# Editing a nanobody against a GntR family regulator

The target is a GntR family transcriptional regulator from Traorella, possibly one domain of it: MFVIQTKDDTPVYIQLQHQVLDYIALGILRKDDQLPSVRTLSKELGINPNTVAKAYSNLEMQGYVYTVPAKGVFVKSENVTDLVYEHKLEELKTKMADCKNVGIKKEKILEVVNKVYKEDDGYAKG

The starting nanobody is: QVQLQESGGGLVQAGSSLRLACAATGSDFKFYRMGWYRQAPGKQRGMVAIIRPNDITNYADSVKGRFTISRDNAKNTVYLQMNSLKPEDTATYYCHAKLVARSGPDGDNYRYWGQGTQVTVSS

A model of the two together, with the target as the first chain:
Amino acid sequence: MFVIQTKDDTPVYIQLQHQVLDYIALGILRKDDQLPSVRTLSKELGINPNTVAKAYSNLEMQGYVYTVPAKGVFVKSENVTDLVYEHKLEELKTKMADCKNVGIKKEKILEVVNKVYKEDDGYAKG
Amino acid sequence: QVQLQESGGGLVQAGSSLRLACAATGSDFKFYRMGWYRQAPGKQRGMVAIIRPNDITNYADSVKGRFTISRDNAKNTVYLQMNSLKPEDTATYYCHAKLVARSGPDGDNYRYWGQGTQVTVSS
């Protein structure tokens, strides 16, 4: 199940790519599983087919999926889950380096890490 | 739009075991991170256990080694096996579901709660 947030600044094709990678990492999409067709997904989400095609093309270029002509787009190798995990950590490293380059202190970064991991610990709403 | 229904709560003596169940309807729960939270009177609702679609779990320190979360995808049901119960475990236990998605504000719109089931542990 794919969800698009129109009020999010993240481009729609990037939102789709991130959700495919999350589903791979979580075992929802596994080796040789077929992704929804470009037509089907664009119709279900009410978005331009070119946007879905761009997301799938980028995922293929990055080695996560493969295309079988006339059949569709499929999840690639059995090690794709580990590749997604490594990809997410590399994105984090890049973002942290960006923060460091503008002078954000290490202690401030650690505060953000702690906040992120505490978000699941408790809820005030009933 | 997931609906969650808890069951299995009750009154038990310290040292006893209980098994809670949470049935999910309205969506395929394989797309959800499932969890159990509990709330005692006057306290905030706190995490007890979480299980992801890839079966990676997290537990509160206070329940590690005593409680086990598990799931049955065929029945759209998540369980909490509670062993060696203590009076401190007395609370209303809530089933929680969150659609698996990237972190950030969008994720908060896809959280669902059950009505809760009472667990009371007498000394």

Residues are numbered sequentially along each chain, without an antibody numbering scheme. Every structure and every effect on binding here is computed rather than measured.

The site has three parts. On the target's C-terminal tail, Asp120 forms a salt bridge with the binder's Arg33, while Asp121 and Tyr123 lie against the framework. The target's Tyr23, Leu26 and Ile28 form a nonpolar patch where the three CDR loops gather. CDR3 also reaches the target's Val3, Gln5 and His18. Each design is built on the running best, initially the starting nanobody.

Design 1. The predicted effect of Y32N and D106N on target engagement is a large reduction. The binder's Tyr32 in CDR1 has no stable contact beforehand, and Asp106 in CDR3 only grazes the target's Gln5, yet the edited binder cannot be placed reliably. The contacts don't explain this, though Tyr32 may support its loop's shape.

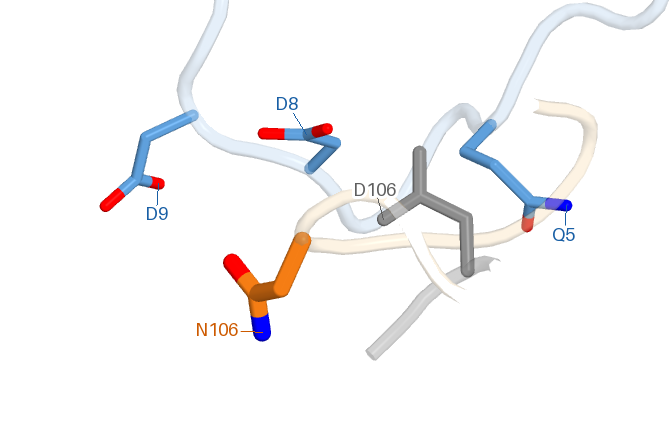
D106N is overlaid on the earlier pose near target Gln5, Asp8 and Asp9, with the old side chain gray, the new one orange and target residues blue. Throughout, dashed lines are the polar contacts of just the one model drawn; the description keeps to bonds found in a majority of the models.

Design 2. Should D106N and Y110F be made, recognition of the target is expected to deteriorate. In CDR3, Phe110 still rests against target Val3 but lacks tyrosine's hydroxyl, and the hydrogen bond to target Gln5 disappears. Position 106 loses its faint contact, and the binder's Asn54 loses a hydrogen bond to the backbone of target Ala25. No single loss can be blamed.

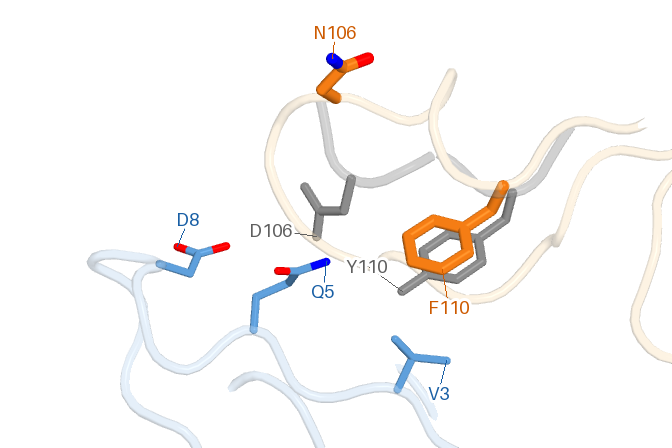
Y110F and D106N beside target Val3, Gln5 and Asp8.

Design 3. Here is the call for P105R and R111M: predicted binding is up. Position 105 in CDR3 has no lasting contact either way. Met111 gives up arginine's hydrogen bond to target Tyr123 but stays against it, and binder Leu99 gains contact with target Val3. A flexible, uncharged side chain may suit the tyrosine ring, though the edits' effects cannot be separated. Both join the running best.

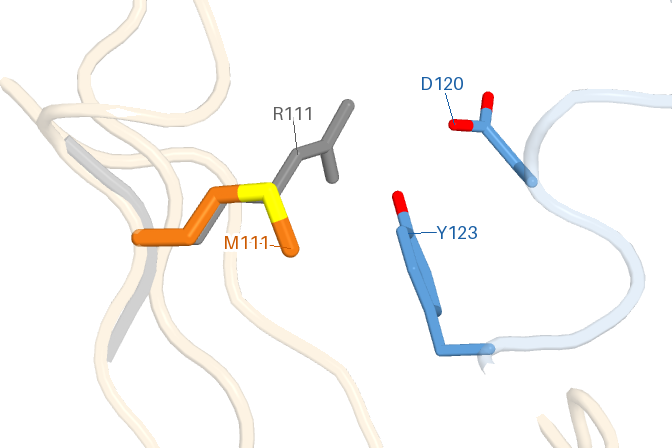
R111M beside target Asp120 and Tyr123.

Design 4. P53A and S103G leave the binder's modelled hold looser than the running best's. In CDR2, Pro53 touches target Leu26 and Ile28, whereas the smaller alanine reaches only Ile28. Gly103 in CDR3 adds a backbone hydrogen bond to target His18, but binder Asn54 and Tyr110 lose their bonds to target Leu26 and Gln5. The weaker fit around Leu26 may outweigh the gains.

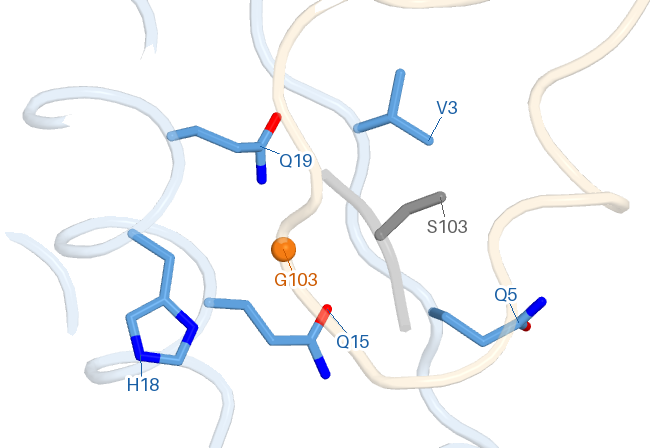
S103G near target Gln15, His18 and Gln19.

Design 5. With R33K and L99N, predicted target engagement is sharply reduced. Arg33 in CDR1 pairs with target Asp120, and Leu99 in CDR3 leans on target Val3. After the edits, no dependable pose emerges. Lysine keeps the charge but may miss arginine's geometry, while polar asparagine may be a poor neighbor for valine.

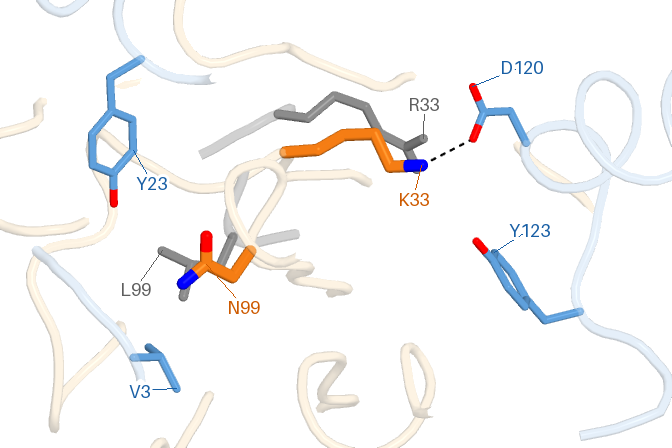
R33K and L99N with target Val3, Tyr23, Asp120 and Tyr123.

Design 6. Make V100L and R102K, both in CDR3, and recognition is predicted to worsen. Leu100 keeps valine's contact with target Leu26 but loses Tyr23. Position 102 moves from skimming target Gln15 and Gln19 to lying against Val3 and Gln5, where binder Leu99 loses its contact and Tyr110 its hydrogen bond. The loop may settle less favorably.

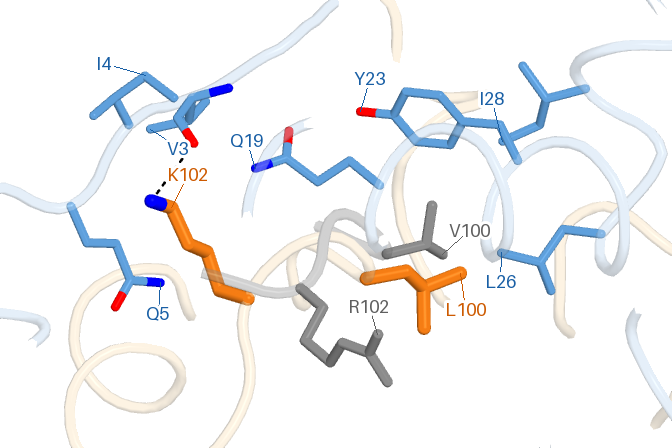
R102K and V100L among target Val3, Gln5, Tyr23 and Leu26.

Design 7. For A101M and M111V, the computed call is that binding is down. In CDR3, Ala101 sits against target Gln19 and Tyr23, while the longer methionine goes to Val3 and Gln5. Val111, perhaps too short, loses target Tyr123. A new salt bridge from binder Arg102 to target Glu91 apparently fails to compensate.

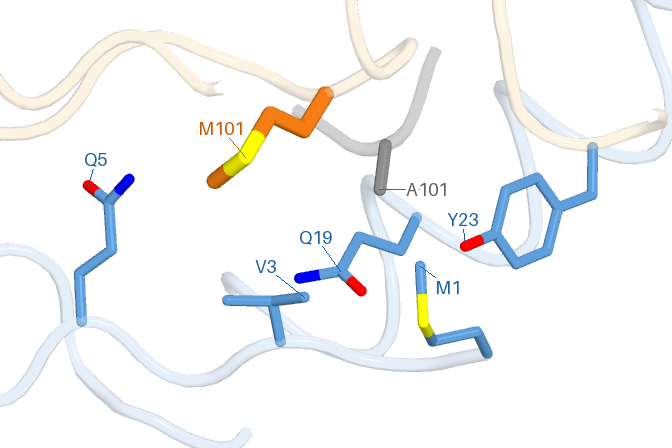
A101M among target Val3, Gln5, Gln19 and Tyr23.

Design 8. R33D and R102N leave the predicted hold far looser. Arg102 has only glancing contacts to lose, but Asp33 puts a negative charge where arginine pairs with target Asp120. Repulsion could help explain why no convincing pose is found.

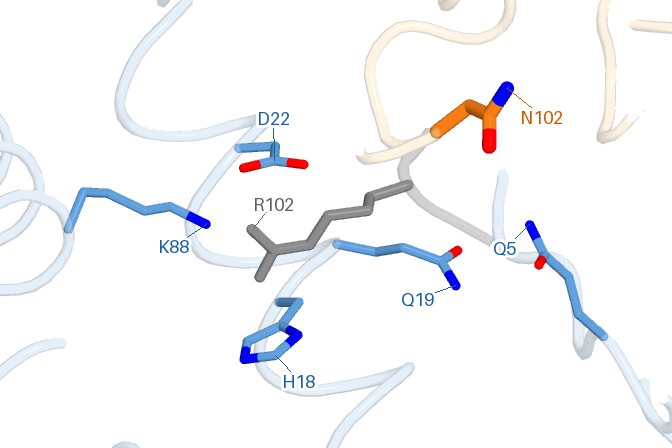
R102N near target His18, Gln19 and Asp22.

Design 9. Predicted engagement with D106R and Y110F is comparable to the running best, which stays unchanged. Arg106 loses aspartate's light touch on target Gln5, and Phe110 drops the Gln5 hydrogen bond and only brushes Val3. New contacts from binder Gln44 to target Tyr123 and binder Ser103 to Val3 may compensate. The hydrogen bond looks dispensable here.

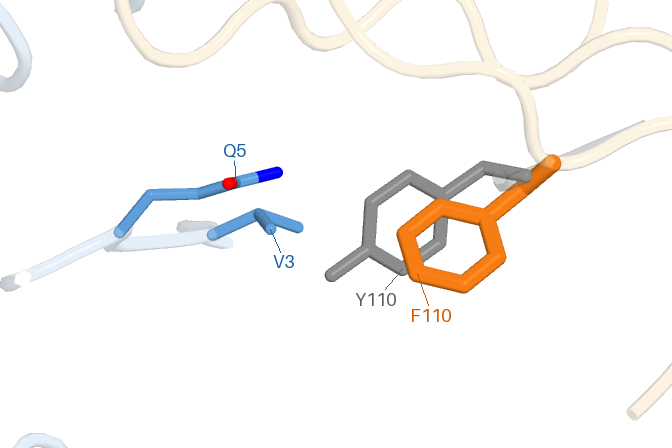
Y110F beside target Val3 and Gln5.

Design 10. Should R33T and P53Y be made, recognition is expected to deteriorate severely. Tyr53 keeps proline's contacts with target Leu26 and Ile28 and adds a hydrogen bond to the Leu26 backbone. But Thr33 loses the salt bridge, the binder shifts, and its framework residues Tyr37, Arg45 and Met47 lose their hydrogen bonds to the tail. Arg33 may help keep that tail aligned.

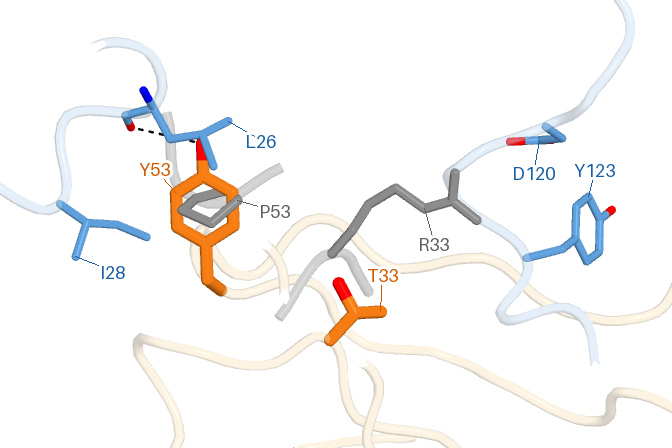
P53Y and R33T with target Leu26, Ile28, Asp120 and Tyr123.

Design 11. The call for H96T and V100L: predicted binding is far down. His96, at the base of CDR3, lies against target Tyr123, and Val100 against Tyr23 and Leu26. The edited binder has no trustworthy pose. Because design 6 keeps a pose with Leu100, suspicion falls on losing the histidine ring, though that edit is never isolated.

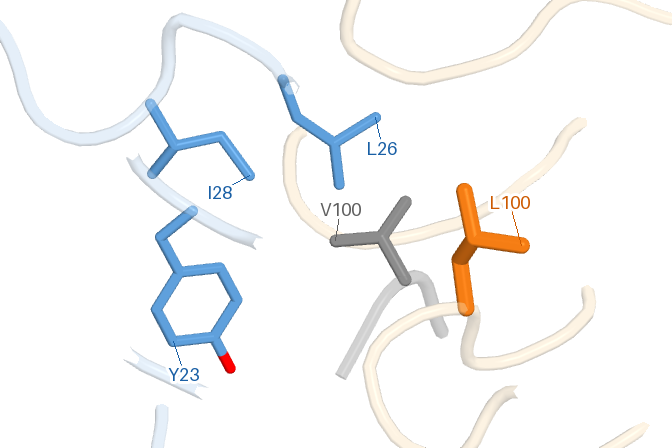
V100L beside target Tyr23, Leu26 and Ile28.

Design 12. S103D and G104S leave the modelled hold about as it was. Neither original CDR3 residue consistently meets the target, nor does Asp103. Ser104 gains a hydrogen bond to target Glu119, perhaps offset as binder Leu99 leaves target Val3 and Tyr110 loses its bond to Gln5. Neither edit is kept.

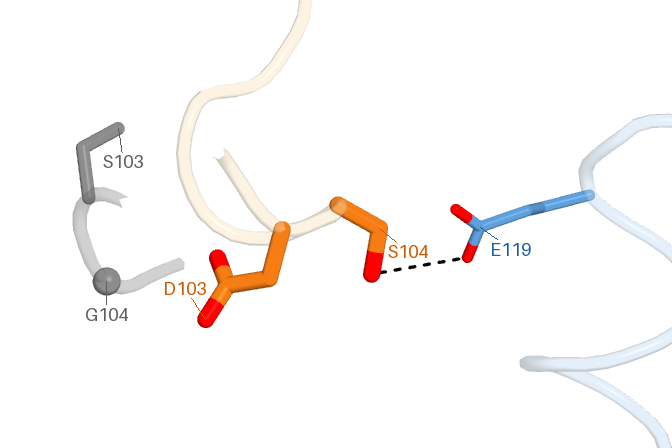
S103D and G104S near target Glu119, with the old binder overlaid on the new pose.

Design 13. The computed effect of R33H and V100Y is greatly reduced engagement. Histidine is shorter than arginine and mostly neutral, so it probably pairs poorly with target Asp120. Tyrosine may also crowd valine's place against target Tyr23 and Leu26. With no reliable pose, both remain inferences.

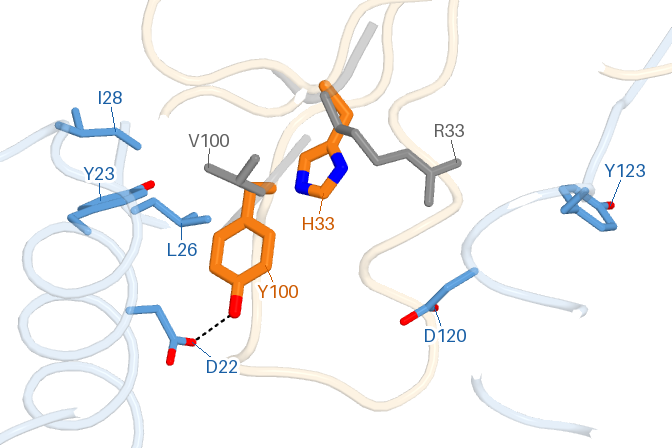
V100Y and R33H with target Tyr23, Leu26 and Asp120.

Design 14. Make D55E and S103P, and recognition is predicted to improve. Position 55 in CDR2 has no persistent contact as either acid. Pro103, unlike serine, nestles against target Val3, Ile4 and Gln5. Its ring offers nonpolar surface and may stiffen CDR3, although Glu55 could contribute indirectly. Both edits are carried forward.

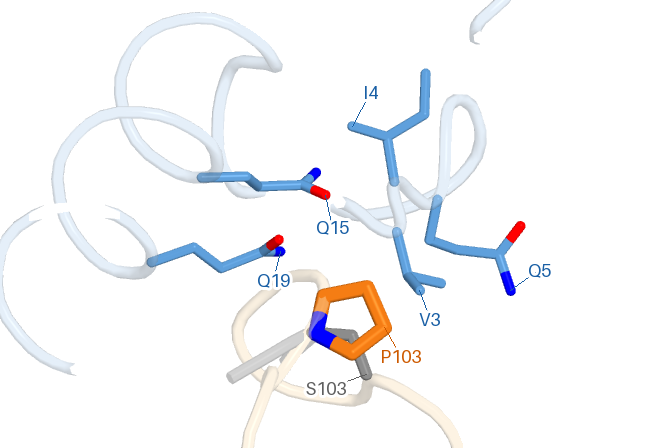
S103P beside target Val3, Ile4 and Gln5.

Design 15. Here is the prediction for V100I and G104K: binding is up. Ile100 keeps target Leu26 but loses Tyr23, and position 104 trades faint contacts with target Asp8 and Gln15 for one with Val3. Binder Arg102 now lies against target Val3, Gln19 and Tyr23, while Arg52, Ala101 and Pro103 shed some contact. Leu100 also touches Leu26 in design 6, so the gain may reflect how the loop resettles. Both edits enter the running best.

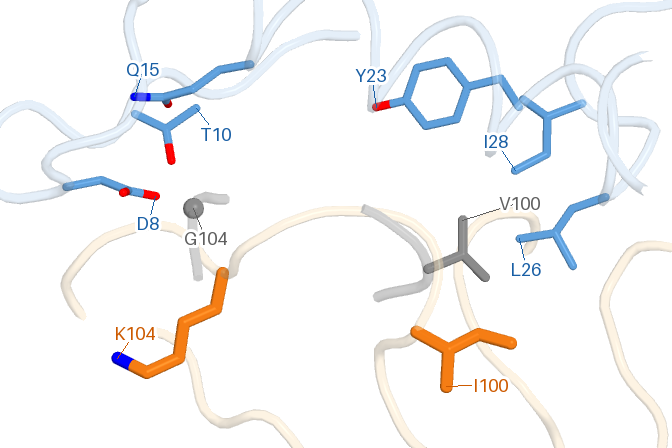
V100I and G104K with target Asp8, Gln15, Tyr23 and Leu26.

Design 16. R102Y and P103V leave the expected hold much looser. Tyr102 loses arginine's contact with target Tyr23 and only skims Val3 and Gln19. Val103 just grazes target Gln5, where proline fits against Gln5 and Gln19, and binder Arg105 leaves target Val3. A long, flexible side chain followed by a rigid proline seems to fit this surface better.

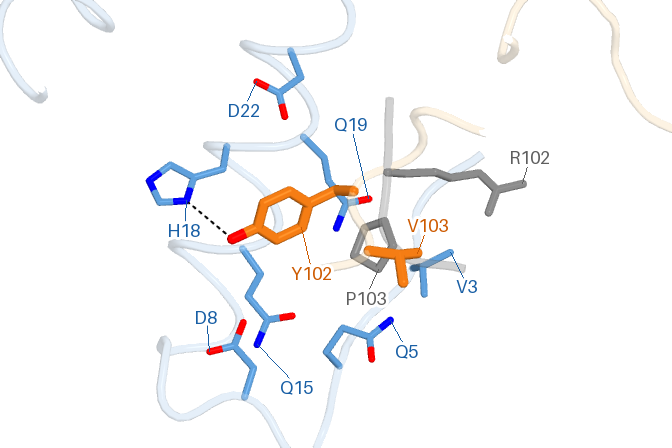
R102Y and P103V among target Val3, Gln5 and Gln19.

The overall best is design 15, carrying D55E, V100I, S103P, G104K, P105R and R111M. It is predicted to bind far better than the start, with a confidently modelled interface.

Its sequence is: QVQLQESGGGLVQAGSSLRLACAATGSDFKFYRMGWYRQAPGKQRGMVAIIRPNEITNYADSVKGRFTISRDNAKNTVYLQMNSLKPEDTATYYCHAKLIARPKRDGDNYMYWGQGTQVTVSS

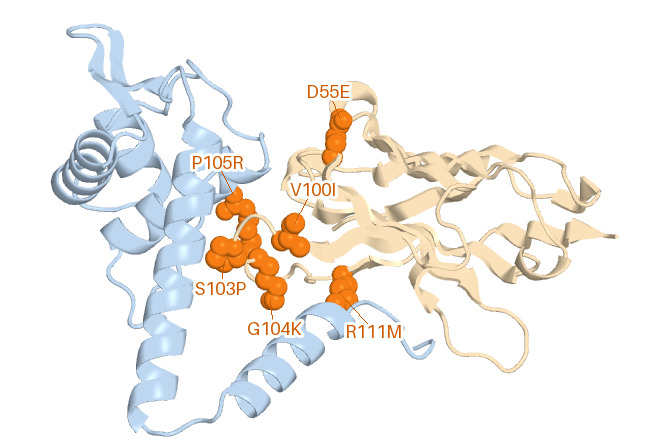
The final complex, with the target pale blue, the binder pale orange and the changed side chains as orange spheres.

The predictions favor a binder that secures the target's tail. Binder Arg33 and Lys98 supply positive charge for Asp120, while His96, Met111 and Trp113 offer rings or a long side chain to Tyr123. Framework Tyr37, Arg45 and Met47 hydrogen bond to the tail's backbone. Every design replacing Arg33 fares far worse, even with lysine, though each carries a second edit.

On the nonpolar patch, they favor binder Phe31 and Pro53, hydrogen bonding from Asn54, a small Ala101, and beta-branched isoleucine or valine at 100. Toward the target's N-terminus and Gln19, they favor a long Arg102 followed by Pro103. With the caution that all edits come in pairs, they argue against leucine or tyrosine at 100, bulk at 101, and smaller side chains at 53, 96 or 111.